Scientist: The target is the sporulation protein SsgA from Actinomycetes: MESIRTAERELPVRLVLSFAASVSVPMRLHYAAHDPYAVRATFSPLGRQGTVEWVFSREVLAEGMTAHAGHGDIRVWPGVGAARDVLYIALSSPAGSALIEASLQDVRLFLDESQSVVPLGGESRQFDLDTEVAHLLAGG

The starting nanobody, numbered sequentially along its chain, is: QLQLVESGGGLVQAGGSLRLSCTASGSTFSMGWFRQGPGKEREFVANLATLFGFTLYADSVKGRFTISRDNAKNTLYLQMNSLKSEDTAVYYCAAYENPLDDSTVWGKGTRVTVSS

Predicted structure:
């Protein structure tokens, strides 16, 4: 069924434990046309039951590719110098905080794929079209 | 400032068990345990990433020690089983508030003595 329009990419990321130590964990990014403002990031820590999911603004992720973006519980920014190929993602909640280092290139590829599904800046038109189709179907 | 309060050390016979506790006064990105035996350098024991609960152990304690956390109490535990005389040390809780700088917060330590 071609009506389900999504983009997804699984990539290894580094979960920072200290200034000198990190561990590699898989992260899966998911984007869908029916929820066009959001990106879902799922983390599967090695040797643990279940997964951890974070939902954040696609725009924040995109802005974070070139500058510090986000507030509060999710912040994204690019590395500089020796870390220029790294995208930093900082997460926080009452339970704790985490710093994730991801490949800037891999996240860029995911964002490019997500834009083929729904262009950045075109998210509201997606909702308008869905509303119009639902109205036409119901108006019989 | 983040503060760490440790407890649970003591004298125990070889083969016995102890549980160490460390309560943090604020949020952390990871917490862990180090130890320093007589005449030795401080060495890594175990670490826990606070948000995801990922754990890492030194090879010398794998299978015998378990690190865990009670999020409601903001308390880190080290369950030490099958203790050996080589485990005799002062055990230090460590916490990391900012992963991008060398800003480790240390507890004052709690002494564990394993008698044979």
């Amino acid at each position: 069924m071609e009506s389900i329009r999504t983009a997804e990419r699984e990539l290894p990321v580094r979960l920072v434990l200290s200034f000198a130590a990190s561990v590699s964990v898989p992260m899966r990014l998911h984007y869908a046309a029916h929820d066009p403002y959001a990106v879902r990031a799922t983390f599967s820590p090695l040797g643990r039951q279940g997964t951890v999911e974070w939902v954040f603004s696609r725009e924040v992720l995109a802005e974070g590719m070139t500058a510090h973006a986000g507030h509060g519980d999710i912040r994204v920014w690019p590395g500089v110098g020796a870390a220029r190929d790294v995208l930093y993602i900082a997460l926080s909640s009452p339970a704790g905080s985490a710093l994730i280092e991801a490949s800037l290139q891999d996240v860029r590829l995911f964002l490019d794929e997500s834009q083929s599904v729904v262009p950045l800046g075109g998210e509201s038109r997606q909702f308008d079209l869905d509303t119009e189709v639902a109205h036409l179907l119901a108006g019989g | 400032q983040l503060q760490l309060v440790e407890s649970g050390g003591g004298l125990v016979q070889a083969g016995g068990s102890l549980r160490l506790s460390c309560t943090a006064s604020g949020s952390t990105f990871s917490m862990g345990w180090f130890r320093q035996g007589p005449g030795k350098e401080r060495e890594f024991v175990a670490n826990l990433a606070t948000l995801f609960g990922f754990t890492l152990y030194a090879d010398s304690v794998k299978g015998r020690f378990t690190i865990s956390r009670d999020n409601a109490k903001n308390t880190l535990y080290l369950q030490m089983n099958s203790l050996k005389s080589e485990d005799t040390a002062v055990y230090y809780c460590a916490a990391y508030e900012n992963p991008l700088d060398d800003s480790t917060v240390w507890g004052k330590g709690t002494r564990v003595t394993v008698s044979s």

Colleague: All structures and effects on binding here are computed predictions, presumably reasonable but not measured.

Scientist: The first step changes binder Tyr96 to Gly, removing a ring that rests on target Ser18. Does the binder hold on any differently?

Colleague: Not really; predicted binding is about the same, so the start remains the current lead. Gly96 has no steady contact, while binder Thr104 picks up target Phe19. The ring seems dispensable.

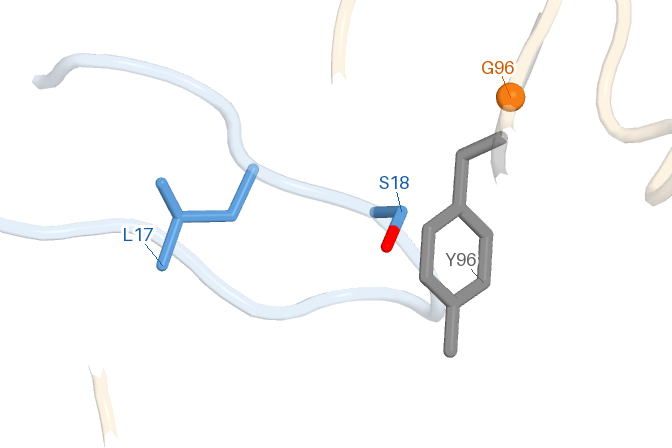
Binder Tyr96 to Gly, with the old side chain in gray, the new residue in orange, and target Leu17 and Ser18 in blue. Each close-up shows one of several predicted models, with close polar atoms joined by dashes; a bond that most other predictions lack is treated as absent in the text.

Scientist: Binder Phe29 lies against target Val16, Leu17 and Ser97. What is the net effect of Phe29 to Thr?

Colleague: A gain in predicted binding, making this the current lead. Thr29 only grazes target Val16 and Ser97 through Leu99, while binder Pro99 gains target Ser18. A smaller residue may let the neighboring loop settle closer.

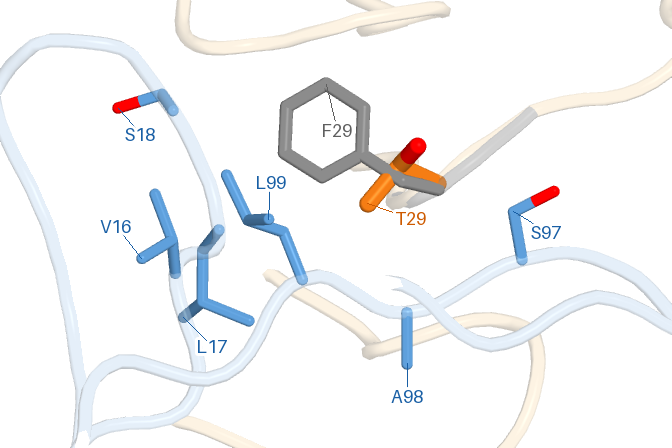
Binder Phe29 to Thr, near target Val16, Leu17 and Ser97.

Scientist: Binder Leu51 nestles among target Trp54, Leu91 and Gly96 through Ala98. What is your verdict on Leu51 to Thr?

Colleague: Unfavorable; predicted binding drops sharply, and no reliable pose emerges. Threonine is probably too short and polar for this largely hydrophobic patch.

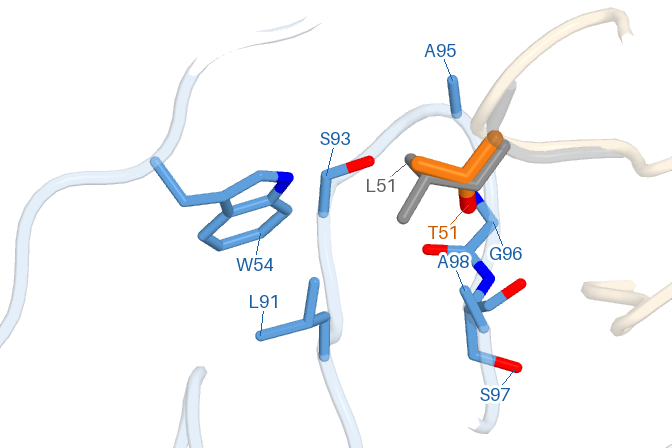
Binder Leu51 to Thr, with target Trp54, Leu91 and Ala98.

Scientist: Binder Pro99 touches target Val16, Ser18 and Leu99. Does Pro99 to Phe weaken or strengthen the association?

Colleague: It greatly weakens the predicted association, leaving the binder's placement uncertain. Proline restricts the backbone, so it may hold this loop in a shape that suits the target.

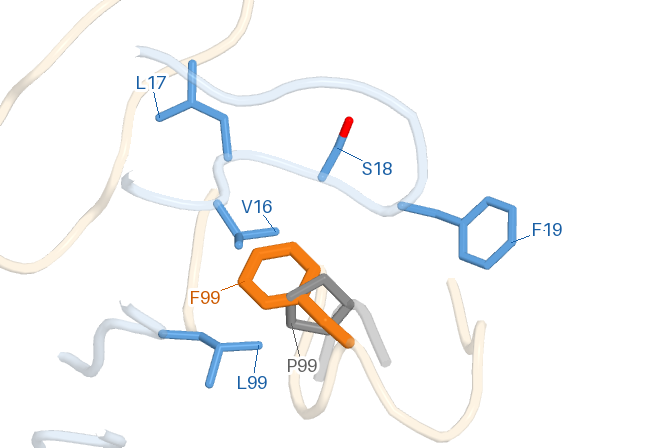
Binder Pro99 to Phe, beside target Val16, Ser18 and Leu99.

Scientist: Binder Asp102 sits against target Phe19. After Asp102 to Met, does binding go down?

Colleague: Yes, predicted binding falls. Met102 meets target Leu99 instead, binder Leu100 switches from that residue to target Trp77, and binder Pro99 loses target Val16 and Ser18. The hydrophobic replacement seems to draw the loop out of position.

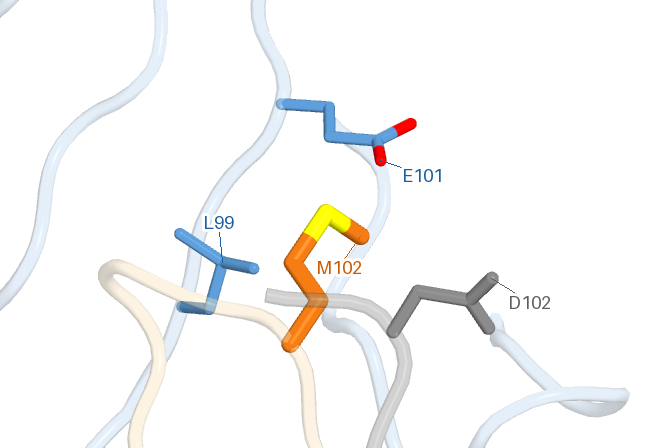
Binder Asp102 to Met, near target Leu99 and Glu101, with the old binder overlaid on the new pose.

Scientist: Binder Phe52 is surrounded by target Leu15, Phe43, Val52, Leu91 and Ile100. Does Phe52 to Tyr give a stronger binder than the current lead?

Colleague: No, it is predicted to be far weaker, with no dependable pose. The added hydroxyl probably crowds this oily pocket or is buried without a hydrogen-bond partner.

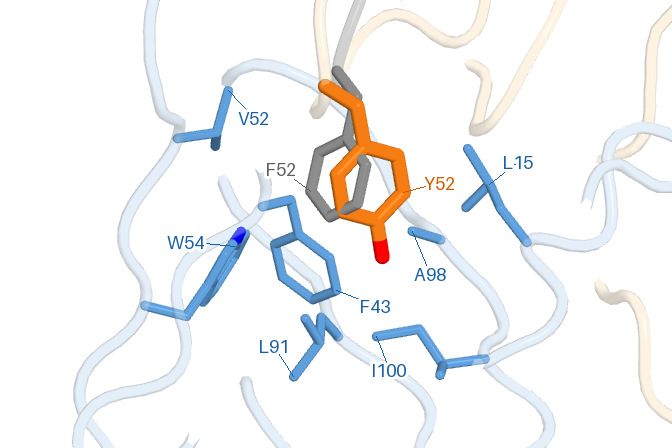
Binder Phe52 to Tyr, among target Leu15, Phe43, Val52 and Ile100.

Scientist: Back to binder Asp102, beside target Phe19. With Asp102 to Leu, does the binder hold on any differently?

Colleague: Yes, its predicted hold loosens. Leu102 just brushes target Val16, and binder Pro99 and Leu100 lose the same contacts as with methionine. Both results suggest that aspartate, which is comfortable in water, helps keep this loop arranged.

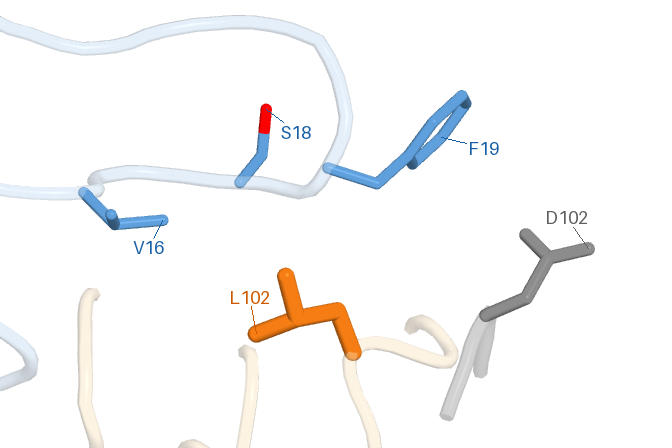
Binder Asp102 to Leu, near target Val16 and Phe19, with the old binder overlaid on the new pose.

Scientist: Binder Tyr96 still rests on target Ser18. What is the net effect of Tyr96 to Asn?

Colleague: Essentially none on predicted binding, so the current lead keeps tyrosine. Asn96 also reaches target Ser18. Together with glycine, this suggests that the side chain here contributes little.

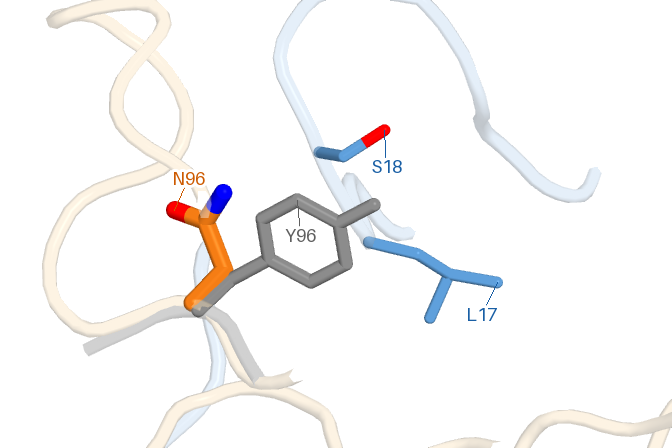
Binder Tyr96 to Asn, beside target Leu17 and Ser18.

Scientist: Binder Ser30 touches target Leu17 and hydrogen-bonds to its backbone. How do you judge Ser30 to Asp?

Colleague: Unfavorable; computed binding goes down. The pose shifts, and Asp30 merely skims target Leu17, Gly96 and Ser97. The hydrogen bond disappears, as does a backbone bond between binder Thr28 and target Ser97. A likely cause is that charged aspartate cannot donate a hydrogen bond as serine's hydroxyl can.

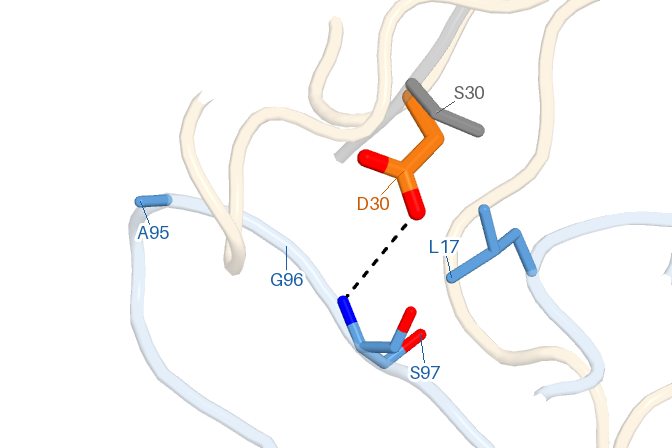
Binder Ser30 to Asp, near target Leu17 and Ser97, with the old binder overlaid on the new pose.

Scientist: Binder Phe54 contacts target Leu15, Val25 and Pro45. Does Phe54 to Ser weaken or strengthen the association?

Colleague: It strengthens the modeled association and becomes the current lead. Ser54 makes only glancing contact with those residues and target Val23, while binder Leu56 gains target Leu17. The contacts do not clearly explain why giving up a ring on a hydrophobic surface helps.

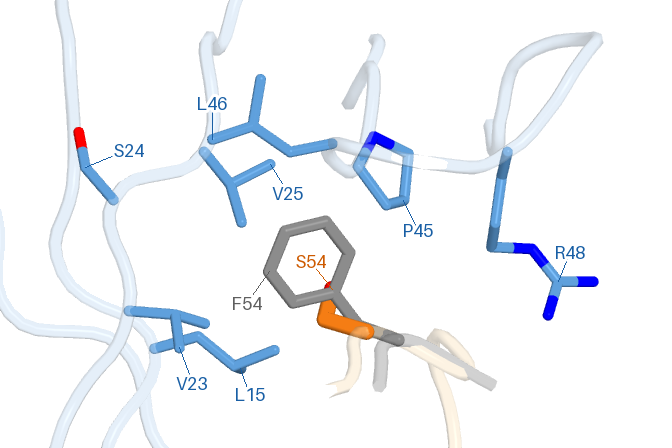
Binder Phe54 to Ser, with target Leu15, Val23, Val25 and Pro45.

Scientist: Binder Pro99 now has a backbone hydrogen bond with target Phe19, besides touching target Val16, Ser18 and Leu99. Does binding fall after Pro99 to Tyr?

Colleague: Yes, steeply, in the prediction. Tyr99 lies against target Ala90 and Leu99, and the backbone bond is gone. Binder Leu100 loses target Tyr88 and Leu99, and binder Leu51 loses target Trp54, so the disturbance appears to spread beyond the loop.

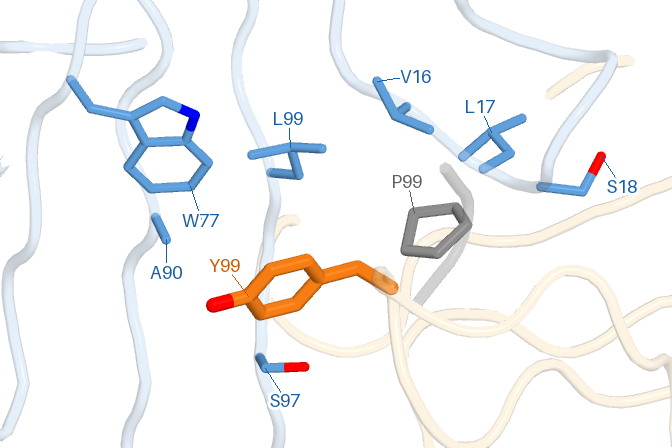
Binder Pro99 to Tyr, near target Val16, Ala90 and Leu99.

Scientist: Binder Asn47 touches target Leu17. Is the Asn47 to Met variant a stronger binder?

Colleague: Yes, it is predicted to be stronger and becomes the current lead. Met47 spans target Leu17 and Ser18, while binder Leu56 gives up its contact with that leucine. A flexible, nonpolar chain plausibly covers it better than a polar amide.

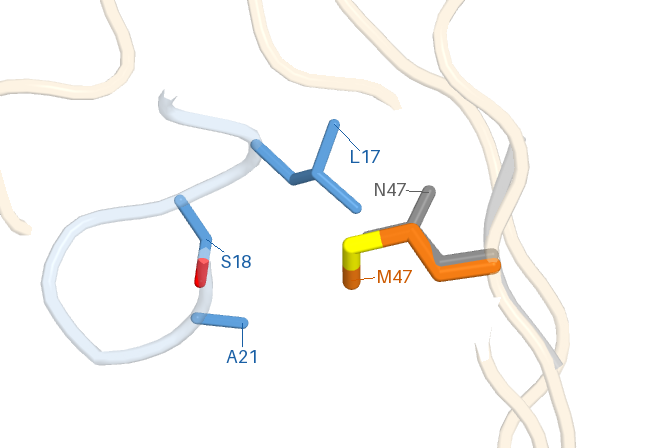
Binder Asn47 to Met, beside target Leu17, Ser18 and Ala21.

Scientist: Binder Thr29 now leans on target Ser97. Does Thr29 to Arg alter the binder's hold?

Colleague: Yes, its expected hold is far weaker, and it cannot be placed with confidence. Long, charged arginine may not fit against these strands, consistent with threonine outperforming bulky phenylalanine.

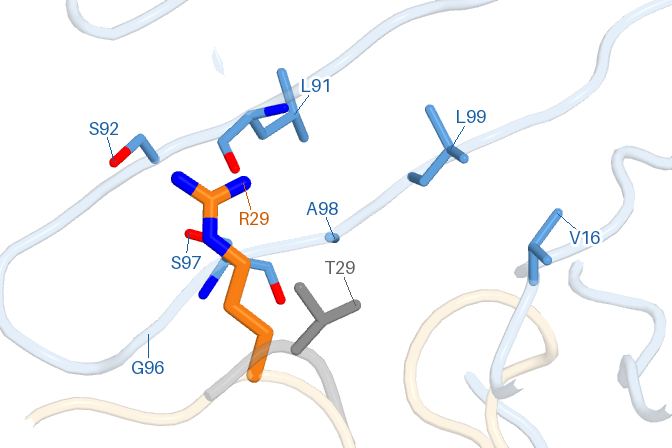
Binder Thr29 to Arg, near target Val16, Ser97 and Leu99, with the variant overlaid on the earlier design's pose.

Scientist: At this step, binder Pro99 touches target Val16, Leu17, Ser18 and Leu99, and keeps its backbone bond with target Phe19. What is the net effect of Pro99 to Ser?

Colleague: A loss in predicted binding. Ser99 touches target Val16 and Leu99 and hydrogen-bonds to the former's backbone, but loses the other partners. Since a small residue also falls short, proline's shape and rigidity probably matter.

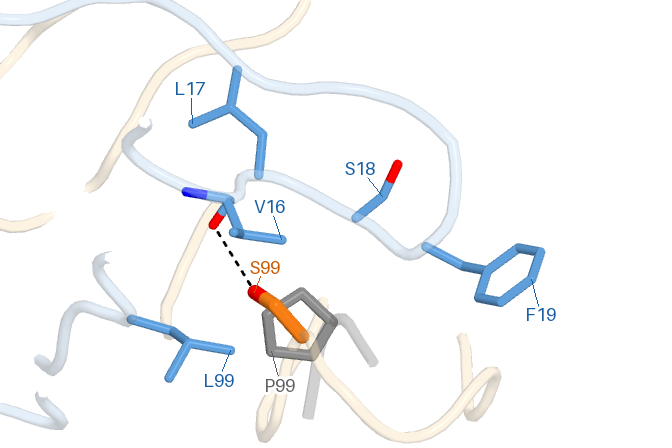
Binder Pro99 to Ser, with target Val16, Phe19 and Leu99.

Scientist: From those same proline contacts, what is your verdict on binder Pro99 to Phe in the current lead?

Colleague: Unfavorable; predicted binding again falls sharply. Phe99 keeps proline's packing partners but lacks the backbone bond with target Phe19. Binder Leu51 loses target Trp54, and binder Leu100 loses target Leu99. Bulk seems to compound the cost of removing proline.

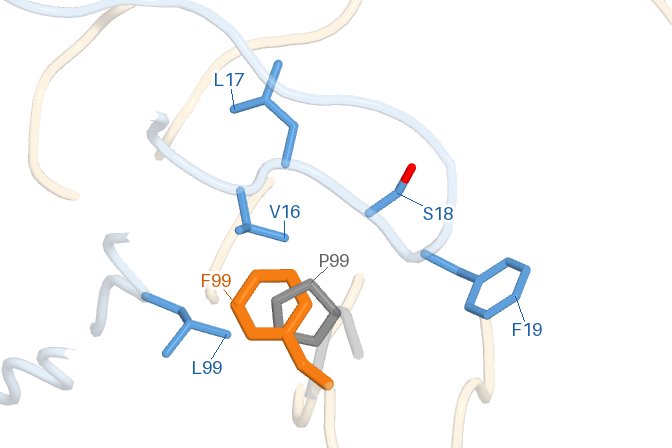
Binder Pro99 to Phe, among target Val16, Leu17, Ser18, Phe19 and Leu99.

Scientist: Which design ranks best overall?

Colleague: The one carrying Phe29 to Thr, Phe54 to Ser and Asn47 to Met. It is predicted to bind far better than the start, with a confidently modeled interface: QLQLVESGGGLVQAGGSLRLSCTASGSTTSMGWFRQGPGKEREFVAMLATLFGSTLYADSVKGRFTISRDNAKNTLYLQMNSLKSEDTAVYYCAAYENPLDDSTVWGKGTRVTVSS

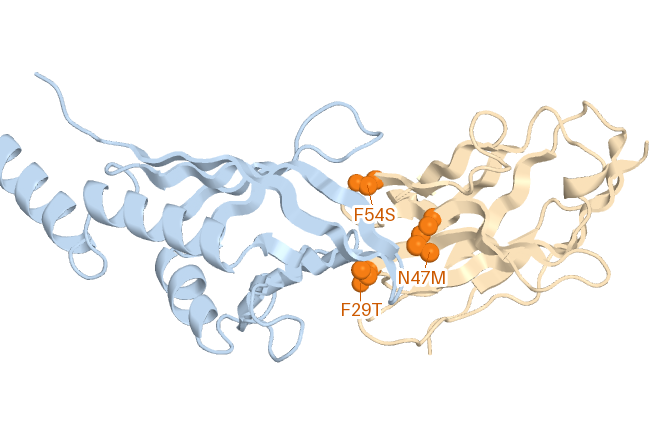
The final complex, with the target pale blue, the binder pale orange, and side chains that differ from the start as orange spheres.

Scientist: What does this target want from a binder?

Colleague: The predictions favor hydrophobic anchors: binder Leu51 against target Trp54, and binder Phe52 in the pocket around target Leu15, Phe43 and Ile100. They also favor binder Pro99 along target Val16 through Phe19, and binder Ser30 hydrogen-bonded to the backbone of target Leu17.

Around these, they prefer small residues at binder positions 29 and 54, methionine at 47 and aspartate at 102, while 96 appears tolerant. They argue against added polarity at 51 or 52, bulk at 29, aspartate at 30, hydrophobic chains at 102, and replacing Pro99, especially with an aromatic ring.